Designing an antibody Fv against a ChsH2 OB-fold protein

The target is a ChsH2 C-terminal OB-fold domain-containing protein from Alphaproteobacteria.

Target sequence: MHPEQDYLAFLTEGRFMLQRAQGSGTYVFHPRVAAPGTGESDLEWVEASGDGVVYSTTVVRNKPPAEDYNVALIDLAEGVRMMGRVVGMDPAAVAIGMKVKAQVGEIDGKPAVLFTRVGA

Starting heavy chain (HC) and light chain (LC), each numbered sequentially: VH: QVQLVQSGAEVKKPGASVKVSCKASGYTFAKNFINWVRQAPGQGLEWMGWIFPALGFANYAQKVQGRVTMTADTSTSTAYMDLRSLRSDDTAVYYCARIINFIKNEDDYDMDVWGQGTTVTVSS VL: DIVMTQTPLSLSVTPGQPASISCKSSQSLSFFGFPPQYYWYLQKPGQPPQLLIYEVSNRFSGVPDRFSGSGSGTDFTLKISRVEAEDVGIYYCMQLSYSSGTFGQGTKVEIK

Co-folded model of the target and the binder:
Amino acid sequence: MHPEQDYLAFLTEGRFMLQRAQGSGTYVFHPRVAAPGTGESDLEWVEASGDGVVYSTTVVRNKPPAEDYNVALIDLAEGVRMMGRVVGMDPAAVAIGMKVKAQVGEIDGKPAVLFTRVGA
Amino acid sequence: QVQLVQSGAEVKKPGASVKVSCKASGYTFAKNFINWVRQAPGQGLEWMGWIFPALGFANYAQKVQGRVTMTADTSTSTAYMDLRSLRSDDTAVYYCARIINFIKNEDDYDMDVWGQGTTVTVSS
Amino acid sequence: DIVMTQTPLSLSVTPGQPASISCKSSQSLSFFGFPPQYYWYLQKPGQPPQLLIYEVSNRFSGVPDRFSGSGSGTDFTLKISRVEAEDVGIYYCMQLSYSSGTFGQGTKVEIK
């Protein structure tokens, strides 16, 4: 079992997948061989809804030519929290409680999950 | 001058907890990871986790998951590592460190700075 | 978790001669747009680790140019072009990513 490689392979296919413990139904992130609290090893891959809410947010400032970007904690609808990047808007305008949607994109030519603002 | 200053040595019994503090000065504490690393006597370095203070977000090594909590107080620029259910094999020097990382910002001085270490002895 | 494997674990070097330490990562993955970072540290007795190399090949400020790092994928090398007495200590490679951090086992370098 190669959970990190499997996750990247899914992203390369344009798929955002989460693991779920089959016994408890609890979702797990980041990719692992066993659930971190319970030790459950029966983890299955499940397609994520992509729905999330910004829990906390900050701006990483860069010197030109590099651009400033957002770094946030996103509470996914599945009950897991992940660090992510909200794109498609002013990084400083990202706010706690903002609804976001995941999409598979790229950072520095490598597949990554990115989040965009969703209307109310 | 960039510094990380840690709390003093601790002697604990098995089953107790220890909370080590790490006070930062001379850089933007909130937007830089603080890593915790320990070293048992005569052994190599073991990464325990990091915290990103501005987001209140921590990630822990699998070996200590469930027994460790890392927190930060941005108003005092102090990081904390709380290790619970101590065992004799938790005897180590515990370091906090600001390590050059993959997230940069304009307040980042590209510094690698380690605390002086905190000796925690767990004995029955 | 990612495993970092160092070779050799011990190295005895004549002063002025070169030394080379290898480190192999079990994986090389980028999560969440945050690629793993690779480091070399030197630890002298009774001291915290000191950074030598970051991002595979960048010498940290104040590190002598006799130290160099190289590598790609999962294979990384630290070279010391001419070992001096002050270079004695334990060298660690380290990987740090969004999801994990791992040190190699360490390589003790001593003068013979």

All structures and binding outcomes here are computed predictions, not measurements.

What does HC A54Q do in CDR-H2? The starting design, which serves as the reference, has no reliable modeled pose, so the contacts of HC Ala54 are unknown.

Prediction: The variant ranks lower. It cannot be placed reliably either, so no contact explains the cost of the longer, polar side chain.

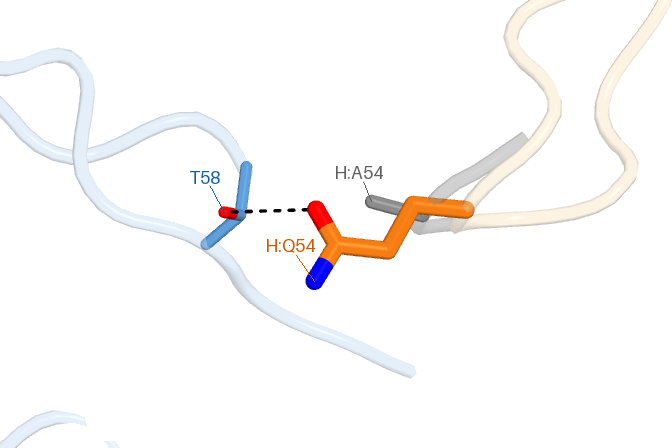
HC A54Q is shown near target Thr58, with the old side chain gray, the new one orange and the target blue. Only one of the repeated predictions is pictured each time, with dashes for its possible hydrogen bonds; the description keeps to bonds found in a majority of the models.

How do HC F52L in CDR-H2 and LC Q27R in CDR-L1 fare together? Neither original residue has known contacts.

Prediction: The pair is computed to be unfavorable. The pose remains uncertain, and the effects of losing a ring and adding a positive charge cannot be separated.

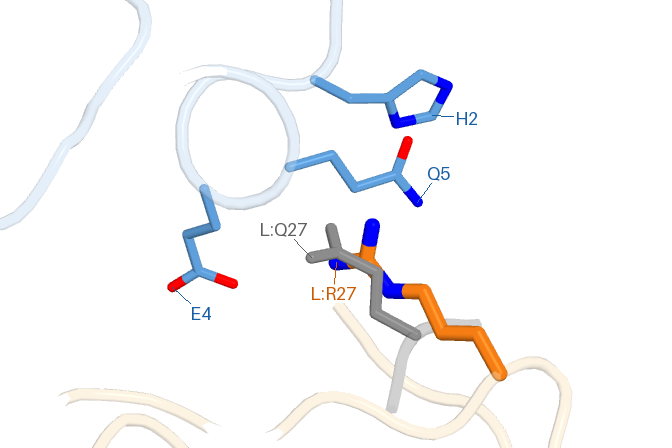
LC Q27R is shown with target His2, Glu4 and Gln5.

What if HC L55Y in CDR-H2 and HC I103F in CDR-H3 turn two aliphatic residues, also without known contacts, into aromatic ones?

Prediction: This variant is expected to be a weaker binder, and the start remains the reference. With no dependable pose, the cause is unclear.

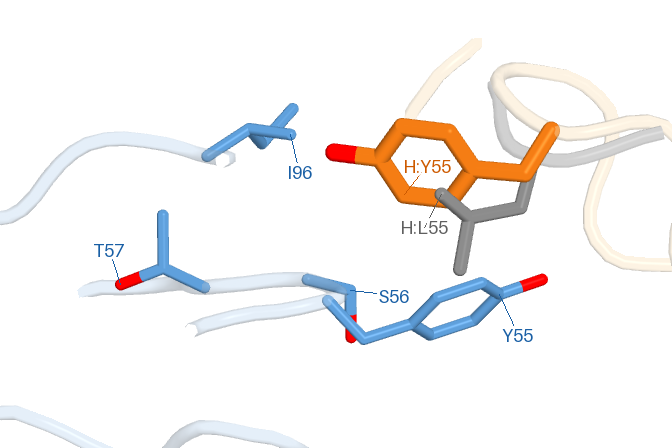
HC L55Y appears near target Tyr55, Ser56, Thr57 and Ile96, with the old binder laid onto the new pose.

What comes of LC F32Y and P36I, at two CDR-L1 positions whose contacts are likewise unknown?

Prediction: The variant is predicted to bind better and becomes the reference. It has a defined pose, with LC Tyr32 against target Tyr7, Phe29, His30 and Pro31, while LC Ile36 makes no consistent contact. Tyrosine may suit this ring-rich patch, or removing proline may let the loop rearrange, but neither change is tested alone.

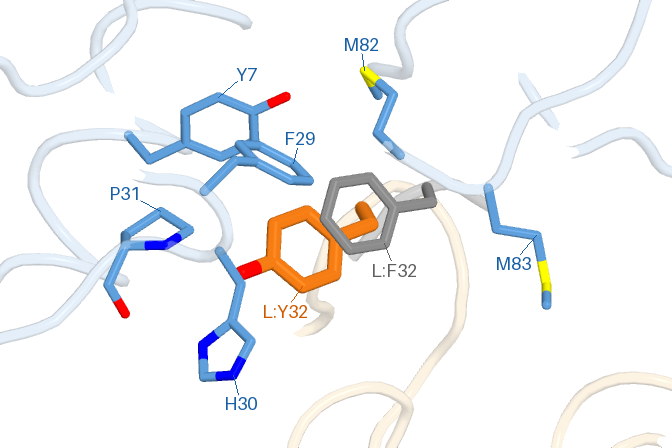
LC F32Y is shown among target Tyr7, Phe29, His30 and Pro31.

What is the effect of HC L55N with HC D107E? HC Leu55 lies against target strand residues Ser56, Thr57, Thr58, Val71, Ala72 and Leu73, while HC Asp107 in CDR-H3 has no lasting contact.

Prediction: The variant ranks far lower and is dropped. The model no longer settles on a pose. Polar asparagine is probably a poor substitute for leucine on this partly hydrophobic surface, although HC D107E could contribute.

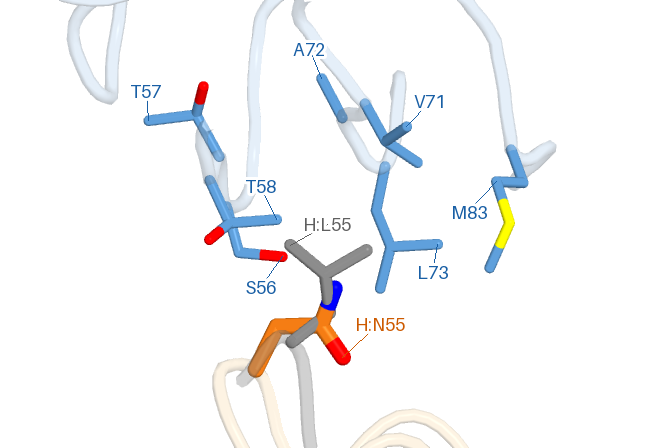
HC L55N is laid onto the earlier design's pose, beside target Ser56, Thr58, Val71 and Leu73.

How does the design respond to LC F31L and Y32G? LC Phe31 rests on target Glu4, His30 and Pro31, and LC Tyr32 on target Tyr7, Phe29, His30 and Pro31.

Prediction: The pair is computed to be favorable, and both changes are kept. LC Leu31 meets target Tyr7 and Pro31, while LC Gly32 only grazes target Leu8, Leu11, Pro111 and Ala112. Elsewhere, HC Leu55 gains a backbone hydrogen bond to target Ser56, and both it and HC Phe102 now reach target Met83. Removing two rings may let the whole Fv seat more closely, though the credit cannot be divided.

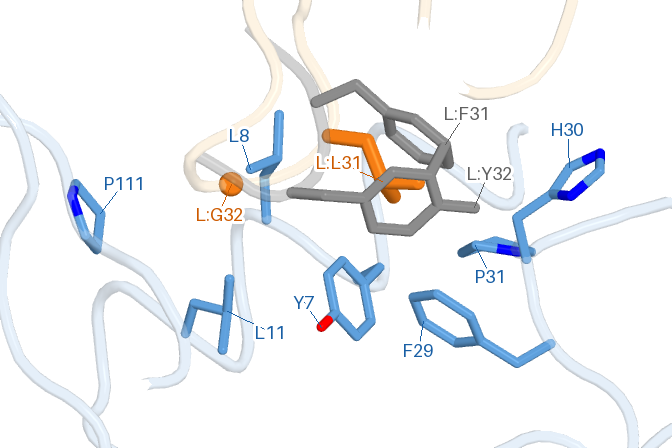
LC F31L and Y32G are shown with target Tyr7, Leu8, Leu11 and Pro31.

What happens with LC G33L, where the glycine lightly brushes target Ile107, Pro111 and Ala112?

Prediction: The variant ranks about the same, so the reference keeps glycine. LC Leu33 lies against target Met83, Gly84, Arg85 and Ile107. HC Lys31 leaves the like charge of target Arg61 and hydrogen-bonds to target Thr58, and HC Ile103 reaches target Val60. However, HC Leu55 loses its hydrogen bond to target Ser56 and its contact with target Met83. The gains and losses plausibly cancel.

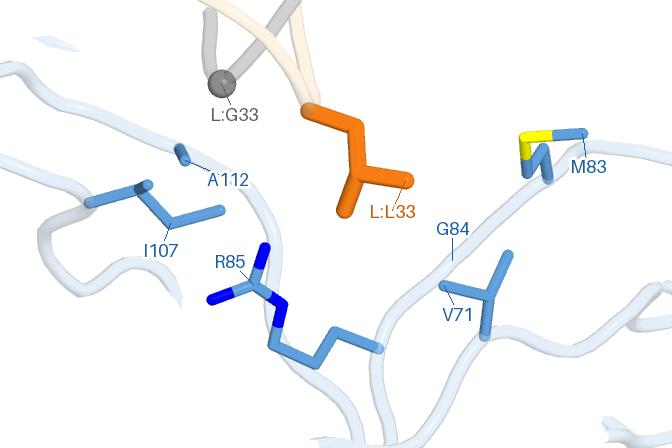
LC G33L is shown with target Met83, Gly84, Arg85 and Ile107.

What does LC Y98V do in CDR-L3? The tyrosine contacts target Phe29, His30 and Met83 and hydrogen-bonds to the backbone of that methionine.

Prediction: The variant is predicted to bind far worse and is set aside. It has no reliable pose. Valine is short and lacks a hydroxyl, so it probably can neither span this patch nor replace the hydrogen bond.

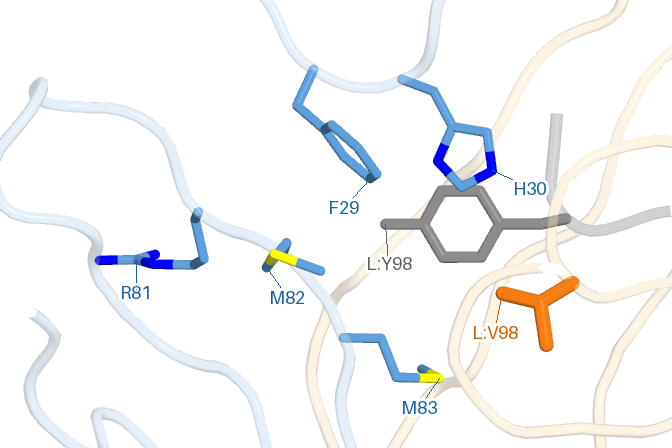
LC Y98V is shown beside target Phe29, His30 and Met83.

How does LC Q27N fare, shortening a glutamine that only skims target His2 and Glu4?

Prediction: It ranks higher and is carried forward. LC Asn27 retains just a faint contact with target Glu4. The contacts do not explain the gain, which might come from the conformation of the loop.

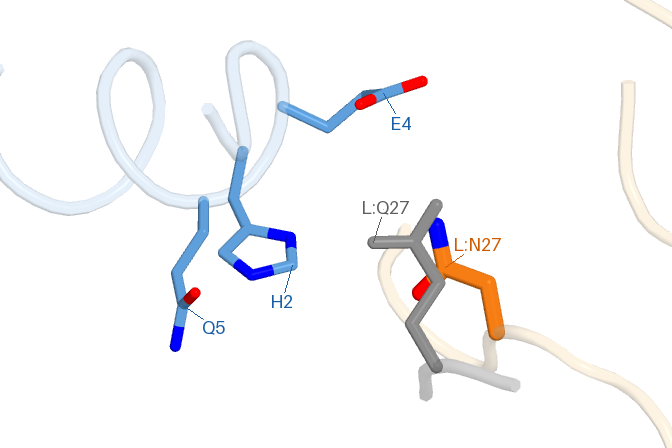
LC Q27N appears with target His2, Glu4 and Gln5.

What about LC L29V, where the CDR-L1 leucine leans on Gln5 and Leu8 of a target helix?

Prediction: A stronger binder is expected, and this variant becomes the reference. LC Val29 touches the same residues. Its more compact hydrophobic side chain may fit the helix more easily, but the contacts alone do not show why.

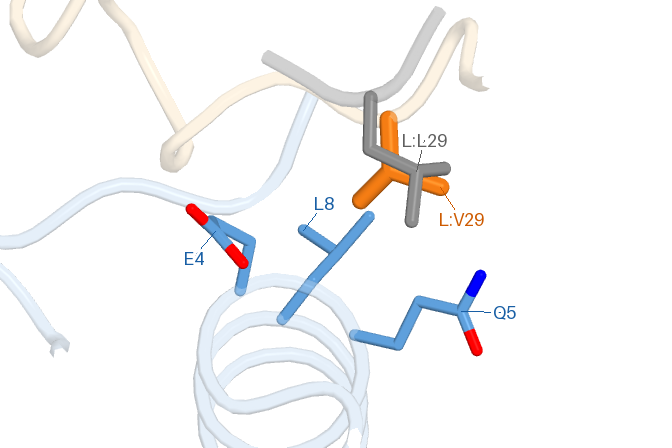
LC L29V is shown with target Glu4, Gln5 and Leu8.

What follows from LC L31F, which restores the starting residue? The leucine now contacts target Glu4 and Pro31.

Prediction: The change is computed to be strongly unfavorable, and leucine stays. LC Phe31 touches more of the target, reaching Glu4, Tyr7, His30 and Pro31, yet its rigid ring may be too bulky for a good fit. This suggests that leucine contributed to the earlier gain from LC F31L and Y32G.

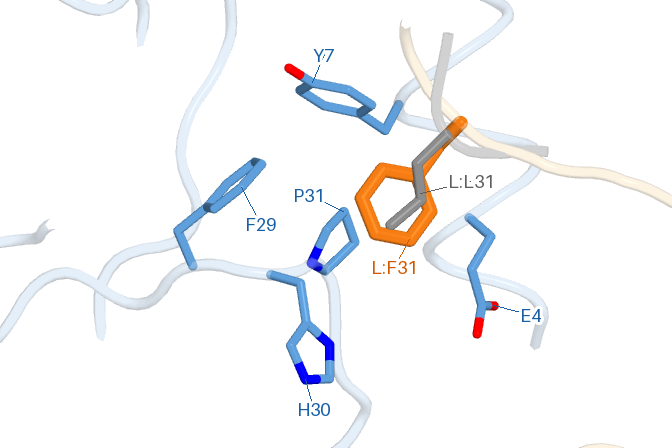
LC L31F is shown among target Glu4, Tyr7, His30 and Pro31.

What does LC G33L do in a reference carrying LC Asn27 and Val29? The glycine still sits in light contact with target Ile107, Pro111 and Ala112.

Prediction: This time the variant ranks far lower, and glycine is retained. LC Leu33 meets target Gly84, Arg85 and Ile107, HC Phe52 reaches target Met83, and HC Lys31 is no longer near target Arg61. Meanwhile HC Ile103 loses target Met83, and HC Asn105 loses target Val60. With the altered CDR-L1, leucine may be accommodated only at the expense of CDR-H3 packing.

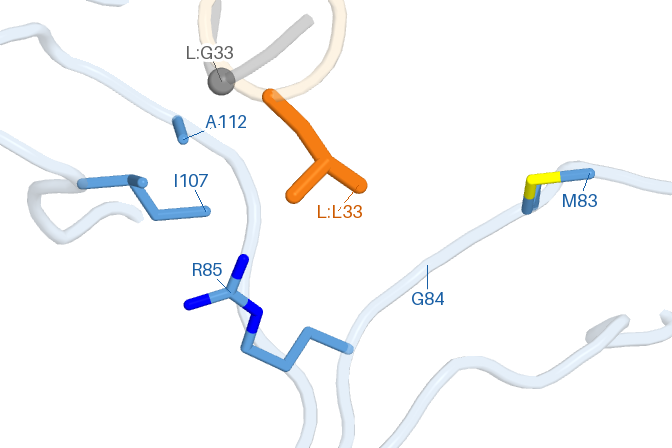
LC G33L appears beside target Gly84, Arg85 and Ile107.

How do HC F52Q and LC L31F behave together? HC Phe52 has only a marginal contact with target Thr58, while LC Leu31 rests on target Glu4 and Pro31.

Prediction: The variant is expected to be a much weaker binder and is not kept. Its pose becomes uncertain. LC L31F is already very costly alone, so the part played by HC F52Q is unknown.

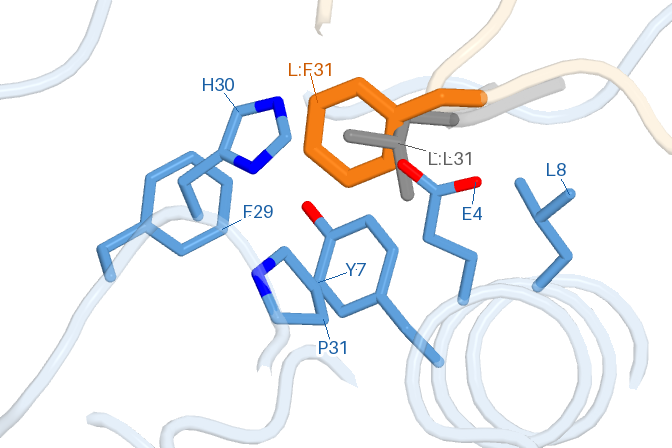
LC L31F is shown with target Glu4, Tyr7, Phe29 and Pro31.

What results from combining LC L31F and G33L? LC Leu31 lies on target Glu4 and Pro31, and LC Gly33 grazes target Ile107, Pro111 and Ala112.

Prediction: The combination is predicted to bind far worse, leaving the reference unchanged. LC Phe31 contacts target Glu4, Tyr7 and Pro31, and LC Leu33 contacts target Met83, Gly84 and Ile107. HC Lys31 gains target Val59, and HC Leu55 gains target Leu73 but loses its hydrogen bond to target Ser56. HC Ile103 and Asn105 again lose target Met83 and Val60, respectively. Added bulk in CDR-L1 seems to shift how the HC sits.

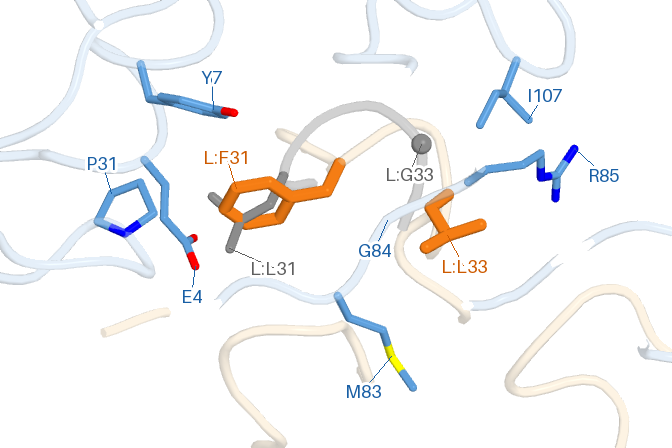
LC L31F and G33L are shown with target Glu4, Tyr7, Pro31, Met83 and Ile107.

The best design overall carries LC Q27N, L29V, F31L, F32G and P36I with an unchanged HC. It ranks far higher than the start, and its interface is modeled with confidence.

Final sequences: VH: QVQLVQSGAEVKKPGASVKVSCKASGYTFAKNFINWVRQAPGQGLEWMGWIFPALGFANYAQKVQGRVTMTADTSTSTAYMDLRSLRSDDTAVYYCARIINFIKNEDDYDMDVWGQGTTVTVSS VL: DIVMTQTPLSLSVTPGQPASISCKSSNSVSLGGFPIQYYWYLQKPGQPPQLLIYEVSNRFSGVPDRFSGSGSGTDFTLKISRVEAEDVGIYYCMQLSYSSGTFGQGTKVEIK

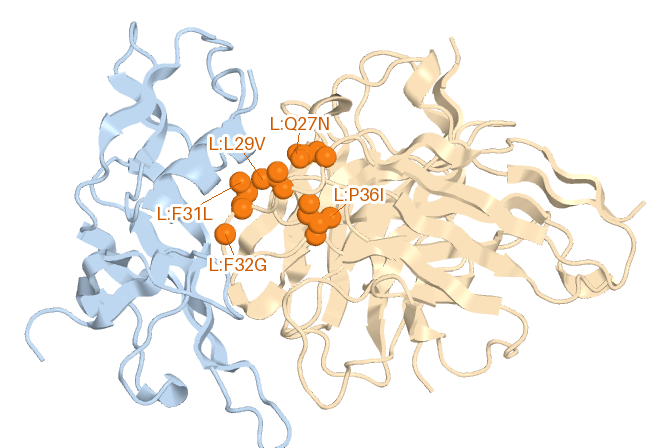
The whole final complex is shown with the target pale blue, the binder pale orange and the side chains that differ from the start as orange spheres.

What does this target want from a binder? The predictions favor hydrophobic and aromatic side chains around target Met83, supplied by HC Leu55, Phe57, Phe102 and Ile103 and by LC Phe34 and Tyr98. The clearest case is LC Tyr98, which combines ring packing with a hydrogen bond to the target backbone. HC Ala54 and Leu55 cover the strand around target Thr58. HC Lys31, Asn105 and Glu106 add hydrogen bonds to the backbone of target Val59, Arg61 and Lys63, respectively, though no variant tests them.

In CDR-L1, the predictions favor compact residues: LC Asn27 at the edge, LC Val29 and Leu31 against the target helix, and LC Gly32 and Gly33, with Gly32 tested only in a pair. They argue against phenylalanine at LC 31, valine at LC 98, leucine at LC 33 in the final loop and, less certainly, polar asparagine at HC 55. Extra local contacts appear to be worth little here when they cost packing elsewhere in the interface.